The antibody Fv in this study covers a mixed surface on a ubiquitin-like domain-containing protein from Emiliania huxleyi. Helices and neighbouring loops present small nonpolar side chains alongside amides, a glutamate and exposed arginines.

Target sequence: MELCAVLAEPEEASAPVQIFVKTLQGQTITLDVSLDASVAAVYQALQDKQCLPACQLRLIFSSKEMNPARLTLTLRWYGVTRESTLHVLLRL

Starting Fv: VH: EVQLVESGAEVKKPGASVKVSCKASGYTFTDYAIHWVRQAPGQRLEWMGWIITGYSLLKYSQKFQDRVTITRDTSASTAYMELSSLRSEDTAIYYCARDIEETDPNGRKEALLGMAYWGQGTLVTVSS VL: QSALTQPASVSGSPGQSITISCTGTSSDIGYYDYVSWFQQHPGKAPKLMLYDVSKRPSGVSSRFSGSKSGNTASLTISGLQAEDEADYYCSSYAYDFSLVFGGGTKLTVL

Predicted starting complex, target first:
Amino acid sequence: MELCAVLAEPEEASAPVQIFVKTLQGQTITLDVSLDASVAAVYQALQDKQCLPACQLRLIFSSKEMNPARLTLTLRWYGVTRESTLHVLLRL
Amino acid sequence: EVQLVESGAEVKKPGASVKVSCKASGYTFTDYAIHWVRQAPGQRLEWMGWIITGYSLLKYSQKFQDRVTITRDTSASTAYMELSSLRSEDTAIYYCARDIEETDPNGRKEALLGMAYWGQGTLVTVSS
Amino acid sequence: QSALTQPASVSGSPGQSITISCTGTSSDIGYYDYVSWFQQHPGKAPKLMLYDVSKRPSGVSSRFSGSKSGNTASLTISGLQAEDEADYYCSSYAYDFSLVFGGGTKLTVL
């Protein structure tokens, strides 16, 4: 059920890579994702791990907020590469 | 051609539930969110919620969150909105809508947030 | 979530320019630049005229333009024509990606 299981997803030929998500609590969550997946996939993985409902989260990379409603924009589009660190903020 | 086709008009009694369907065609259903918007006669548009159809991600309007359930069936390319505990003030036309597709000036595709494609609307009448 | 504030009505003569305002708070319209404008003729579904503040969908006349400053967005229609007579709604995403519509503006072309 976790994002690692998503490796069977029939989306892209791109192999999963490891990325990191750093929470406000100082935790680092490791995810295996395709860079050709939507940002929504990362929000889904965070929600599944029961960190918080996705609607309460802001994912930030390179000073850009990653919008889950922009489904056609990939992690690669945002400039995410292997071993990139994304940051989670809470929405106020 | 992107099309959203909604289910037919419904007449319901107070206290009942209604489930409106929105069948999508002409695009990859799981690539876009579906919004639900209603409009009572002579009234403004009200947003009810969105669902990101390729994932288990959704957002409900605070006004409706206790009574609305938005779901989808990806194998049927269909979104659903169910409103429970109906009251006379729920009499309205219920629309589904999809965001516009765009490519930014650098040639990259962007997720689209303008609701450009609308269903024909489903009239739900709640009468005693 | 309260509706964004729009004037109830505006009017203009053919050939004139008119502007419709849409005002909210820093937690909705002022938070992002995700403002859309919709035109609605009686008995029809809304039609998207602008999105992301000022972008026009393909097929929408360049007479329609948009801007935003602080918590207020504006739709400007130049070269007003009879077919522009309709209801106009703004919308914006709020900080939490909920969406809010304005109360609507009836445009009359005299």

Residues marked HC or LC belong to the binder's heavy or light chain, each numbered sequentially, and unmarked residues belong to the target. At the start, CDR-H2 lies against the helix bearing A40 and Q44, CDR-H3 follows the loop from A69 to L73, and the LC reaches E65, N67, P68 and R91.

All structures and binding outcomes here come from computation, not experiment. Each mutant is compared with its parent, the best design so far.

## Mutant 1: LC 34

Changing Y to R at LC position 34 has a negative predicted effect. In the parent, this CDR-L1 tyrosine hydrogen-bonds to N67 and lies against R70. The mutant has no reliable pose, but a positive charge beside R70 is a plausible liability. The tyrosine stays.

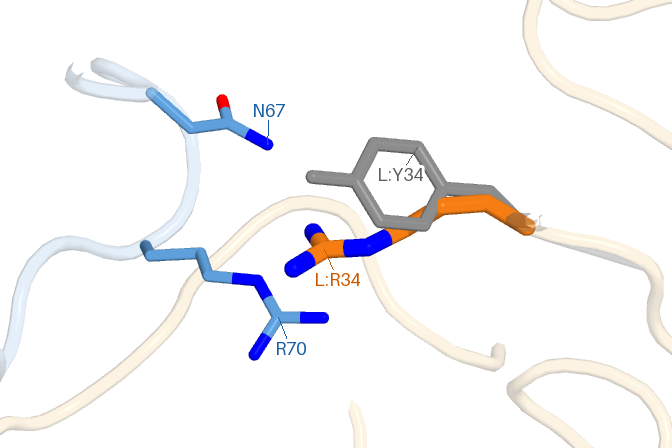
Y to R at LC position 34, overlaid on the parent's pose near N67 and R70, with the old side chain gray, the new one orange and target residues blue. The close-ups each come from a single predicted structure, whose polar contacts are dashed; the description keeps to bonds found in a majority of the models.

## Mutant 2: LC 32 and 95

This mutant combines Y to V at LC position 32 with Y to S at LC position 95, and the predicted effect is negative. LC Y32 touches and hydrogen-bonds to E65, which valine's side chain could not fully reproduce. LC Y95 rests on R91 and bonds to it through the backbone. The mutant's placement is uncertain, and neither change can be singled out or kept.

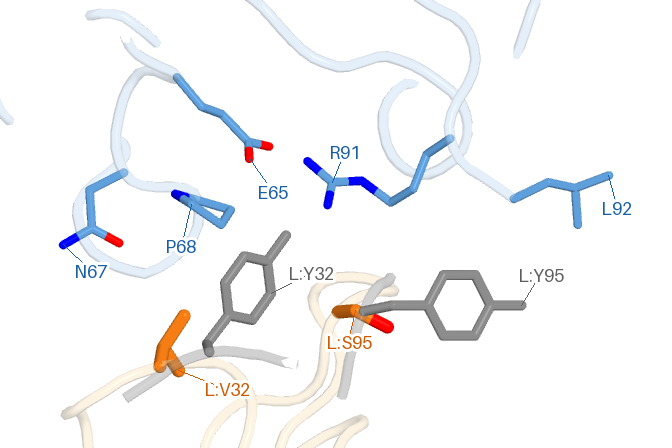
Y to V at LC position 32 and Y to S at LC position 95, with E65, N67, P68, R91 and L92.

## Mutant 3: LC 97

For F to E at LC position 97, the predicted effect is negative. The parent's CDR-L3 phenylalanine packs against P68 and R91. Glutamate might seem a partner for arginine, yet no dependable pose emerges, suggesting that a broad nonpolar face matters more here than opposite charge. The change is dropped.

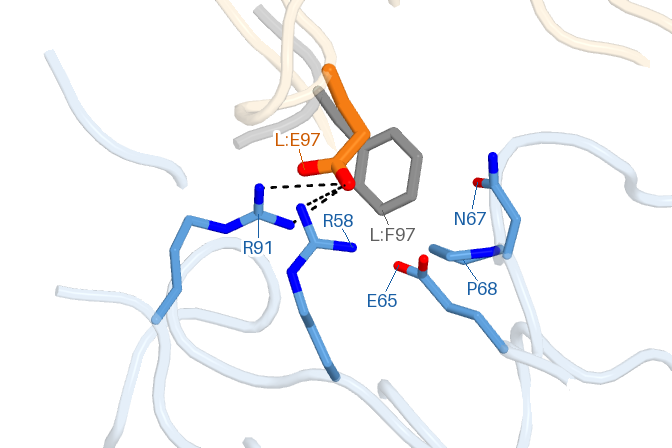
F to E at LC position 97, among R58, E65, N67, P68 and R91.

## Mutant 4: LC 97

With F to W at LC position 97, the predicted effect is positive. Tryptophan retains the contacts with P68 and R91 and also reaches Y43, A54 and C55. The larger ring system apparently fills a mostly nonpolar space that phenylalanine only partly covers. This mutant becomes the parent.

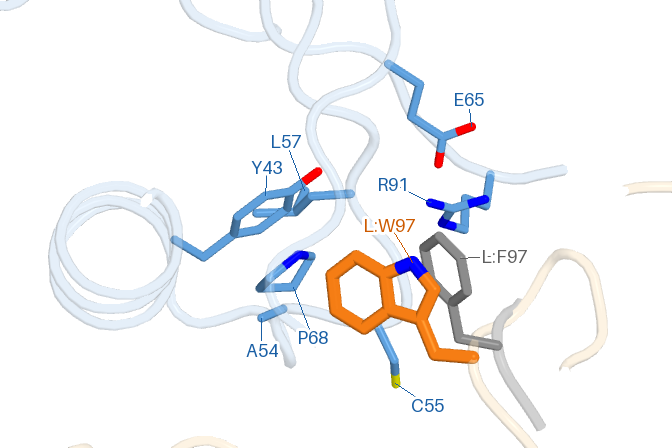
F to W at LC position 97, with Y43, A54, C55, P68 and R91.

## Mutant 5: HC 52

The predicted effect of I to A at HC position 52 is neutral. Isoleucine in CDR-H2 touches P68 and L71, whereas alanine reaches only L71. The pose shifts, letting LC Y31 hydrogen-bond to E65 and LC Y32 settle against it, which may offset the loss. The parent is retained.

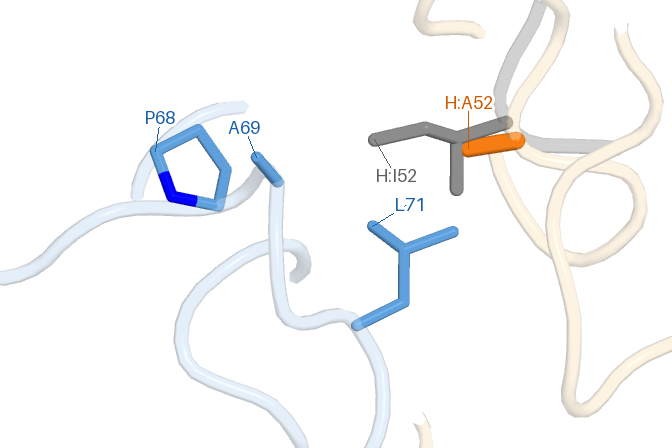
I to A at HC position 52, beside P68, A69 and L71.

## Mutant 6: HC 52 and 55

Pairing I to S at HC position 52 with Y to L at HC position 55 gives a strongly negative predicted effect. In the parent, HC I52 meets P68 and L71, while HC Y55 lies across A40, A41 and Q44. No trustworthy pose remains. Since a small residue is tolerated at HC 52, loss of the ring is suspect, although serine's polarity could also matter. Both changes are discarded.

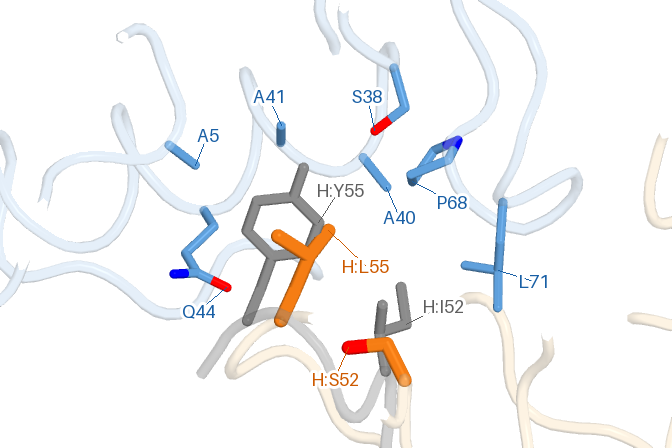
I to S at HC position 52 and Y to L at HC position 55, with A40, A41, Q44, P68 and L71.

## Mutant 7: LC 95

Alone, Y to S at LC position 95 has essentially no predicted effect. The hydrogen bond to R91 survives, as suits a bond made by the backbone. Elsewhere, hydrogen bonds form from HC Y55 to S38 and LC Y32 to R91, LC Y34 switches from R70 to N67, and HC I52 leaves P68. This points toward LC 32 as the trouble in mutant 2, though that had a different parent. The serine is not adopted.

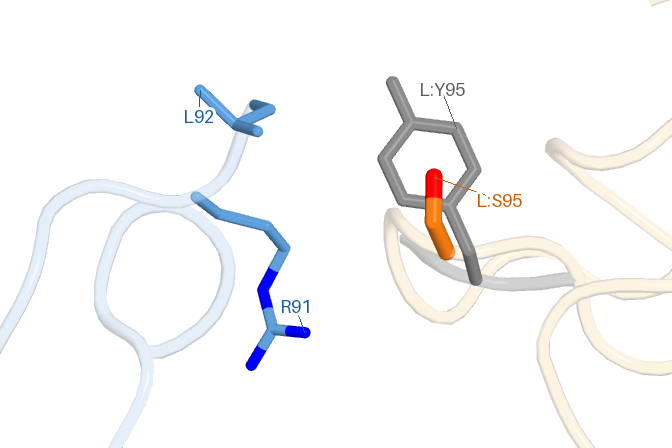
Y to S at LC position 95, next to R91 and L92.

## Mutant 8: HC 55 and 109

Here Y to E at HC position 55 accompanies K to N at HC position 109, and the predicted effect is strongly negative. HC Y55 covers A40, A41 and Q44, and HC K109 bonds to T72 through its backbone. The mutant cannot be placed reliably. Asparagine could in principle keep a backbone bond, so a charge on the alanine patch is the likelier, though unproven, cause. Neither change is kept.

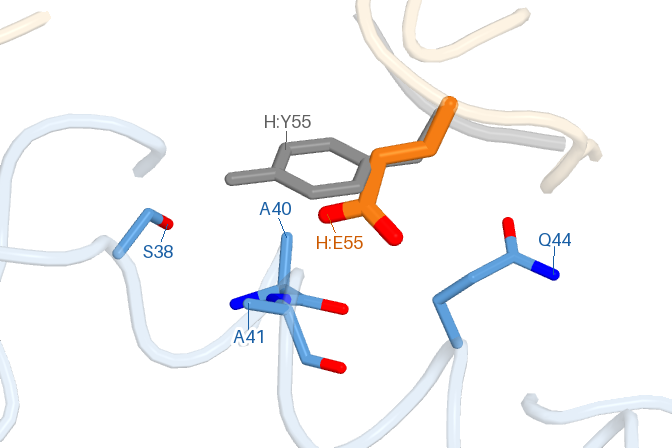
Y to E at HC position 55, superimposed on the parent's pose with S38, A40, A41 and Q44.

## Mutant 9: HC 31 and LC 32

A large negative effect is predicted for D to Y at HC position 31 together with Y to L at LC position 32. HC D31 only grazes L71, while LC Y32 hydrogen-bonds to E65. With no credible pose to inspect, either added bulk in CDR-H1 or the missing LC hydroxyl could be responsible. The parent stands.

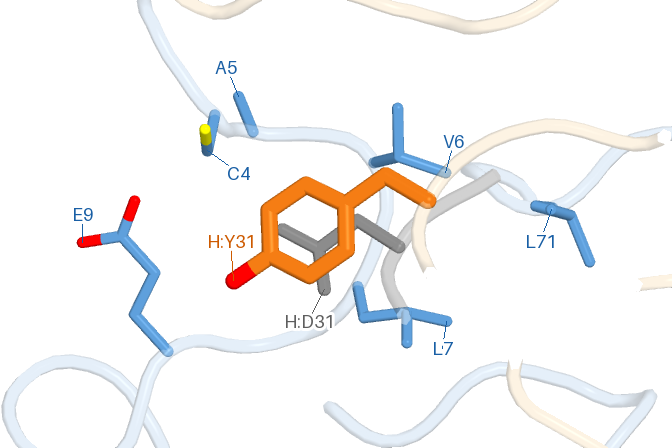
D to Y at HC position 31, with L71 and the target's stretch from C4 to L7.

## Mutant 10: HC 32

Changing Y to I at HC position 32 is neutral in its predicted effect. Both side chains merely brush L71, consistent with a peripheral position. HC A111 gains packing and a backbone hydrogen bond with R70, while HC I52 loses P68. The change is not carried forward.

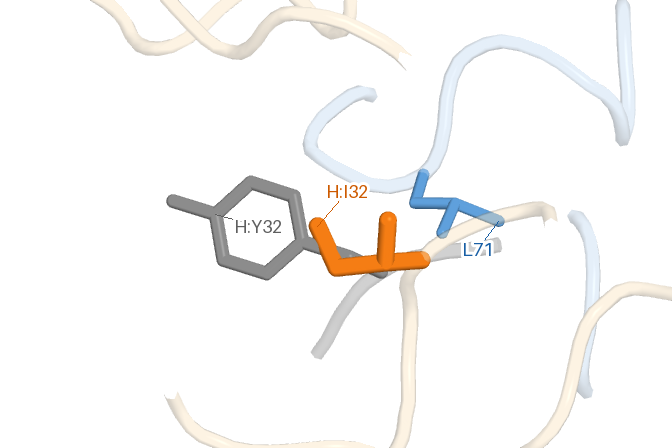
Y to I at HC position 32, near L71.

## Mutant 11: HC 102

For E to T at HC position 102, the predicted effect is positive. Neither residue steadily touches the target, so direct contacts do not explain the gain. Elsewhere, HC E110 packs against L73 and LC Y32 bonds to R91, while HC I52 loses P68 and LC Y34 its bond to R70. An indirect influence on the shape of CDR-H3 is possible. This is the new parent.

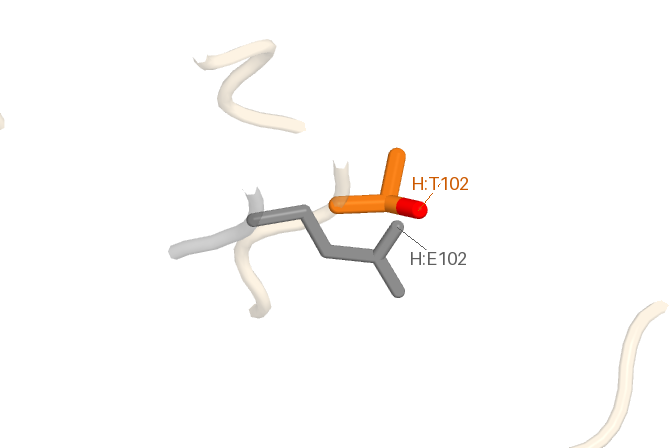
E to T at HC position 102, with no target residue close enough to draw.

## Mutant 12: LC 34

The predicted effect is negative for Y to K at LC position 34. Tyrosine bonds to N67 and packs against N67 and A69, whereas lysine brings a like charge close to R70. HC A111 gains a backbone bond with A69, but HC E110 slips from L73 and HC L113 loses its packing on A69. As with arginine, repulsion is a reasonable inference, alongside loss of the ring. The tyrosine remains.

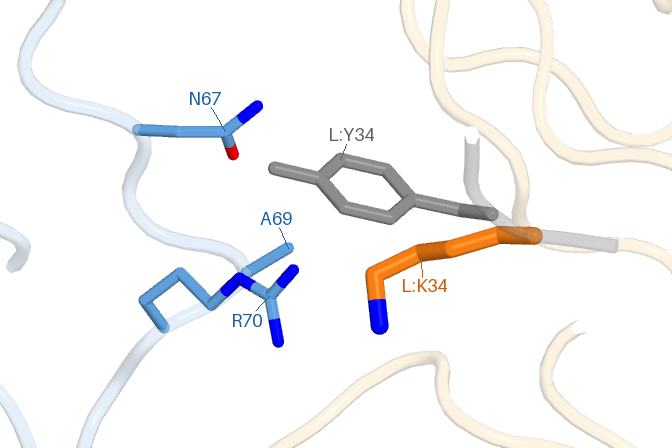
Y to K at LC position 34, with N67, A69 and R70.

## Mutant 13: HC 52 and 103

Combining I to L at HC position 52 with T to E at HC position 103 has a strongly positive predicted effect. Leucine meets L71, as isoleucine does. Threonine has no steady contact, and glutamate only just reaches R70, where its charge may help. CDR-H3 also packs more extensively: HC P105 against W77, HC E110 against R70 and HC L112 against A69. The credit cannot be divided, and both changes enter the parent.

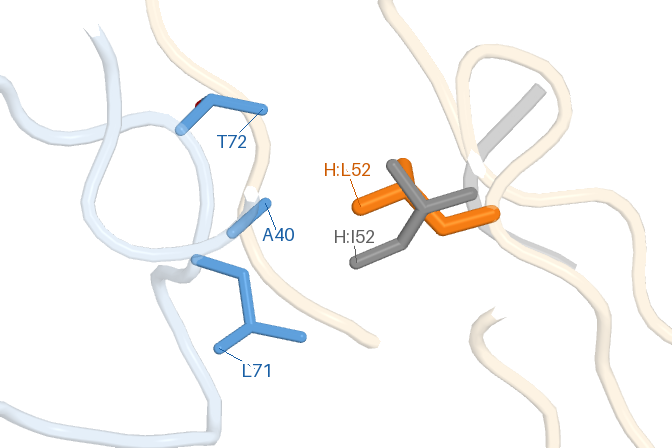
I to L at HC position 52, with A40, L71 and T72.

## Mutant 14: LC 96

From D to P at LC position 96 comes a negative predicted effect. Aspartate lightly touches C55 and R91. Proline packs against R91, and LC Y95 gains a bond to E65 and contact with P68. However, HC L52 leaves L71, HC E110 loses its packing on R70, and HC L113 loses its backbone bond with A69. Proline's rigidity may reshape CDR-L3 at the HC's expense. The change is rejected.

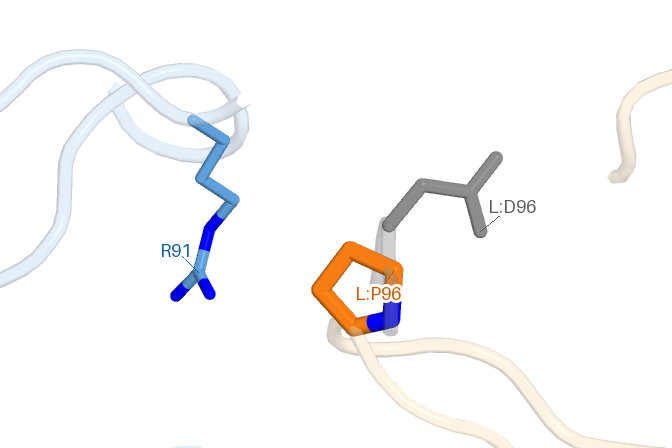
D to P at LC position 96, beside R91.

## Mutant 15: HC 55 and 113

With Y to G at HC position 55 and L to D at HC position 113, the predicted effect is strongly negative. HC Y55 bonds to S38 and covers A40, A41 and Q44. HC L113 packs against A69 and pairs with its backbone. Glycine removes one packing surface and aspartate puts charge on the other, so either could explain the absence of a convincing pose. Neither is kept.

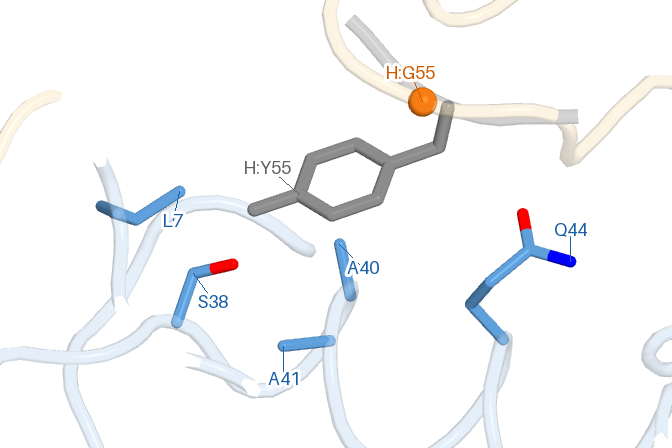
Y to G at HC position 55, laid onto the parent's pose with S38, A40, A41 and Q44.

## What the target asks of a binder

The best design is mutant 13, which carries LC W97 with HC L52, T102 and E103. Its predicted binding is far better than the starting design's, and its interface is modelled with confidence.

Final Fv: VH: EVQLVESGAEVKKPGASVKVSCKASGYTFTDYAIHWVRQAPGQRLEWMGWILTGYSLLKYSQKFQDRVTITRDTSASTAYMELSSLRSEDTAIYYCARDIETEDPNGRKEALLGMAYWGQGTLVTVSS VL: QSALTQPASVSGSPGQSITISCTGTSSDIGYYDYVSWFQQHPGKAPKLMLYDVSKRPSGVSSRFSGSKSGNTASLTISGLQAEDEADYYCSSYAYDWSLVFGGGTKLTVL

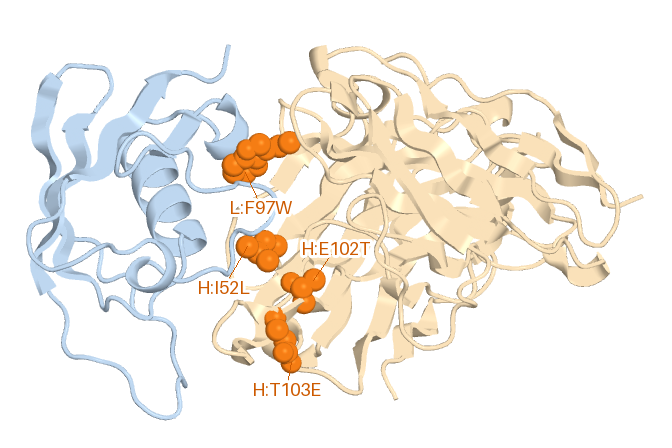
The final complex, with the target pale blue, the binder pale orange and the side chains that differ from the start as orange spheres.

The predictions favor a large aromatic at LC 97, where tryptophan spans Y43, A54, C55, P68, L71 and R91. They favor tyrosine at LC 34, against N67, A69 and R70. Tyrosines also appear worth keeping at LC 32, bonded to E65 and R91, and at HC 55, over the helix, although both are only ever replaced alongside another change.

CDR-H3 holds the target's loop through a salt bridge from HC E110 to R70, backbone bonds to A69 and T72, and packing by HC L112 and L113. Threonine at HC 102 is favored, as is the pair HC L52 and E103. HC 32, HC 52 and LC 95 each tolerate a smaller residue.

The predictions argue against positive charge at LC 34, glutamate at LC 97 and proline at LC 96, whose local gains come with losses along the HC.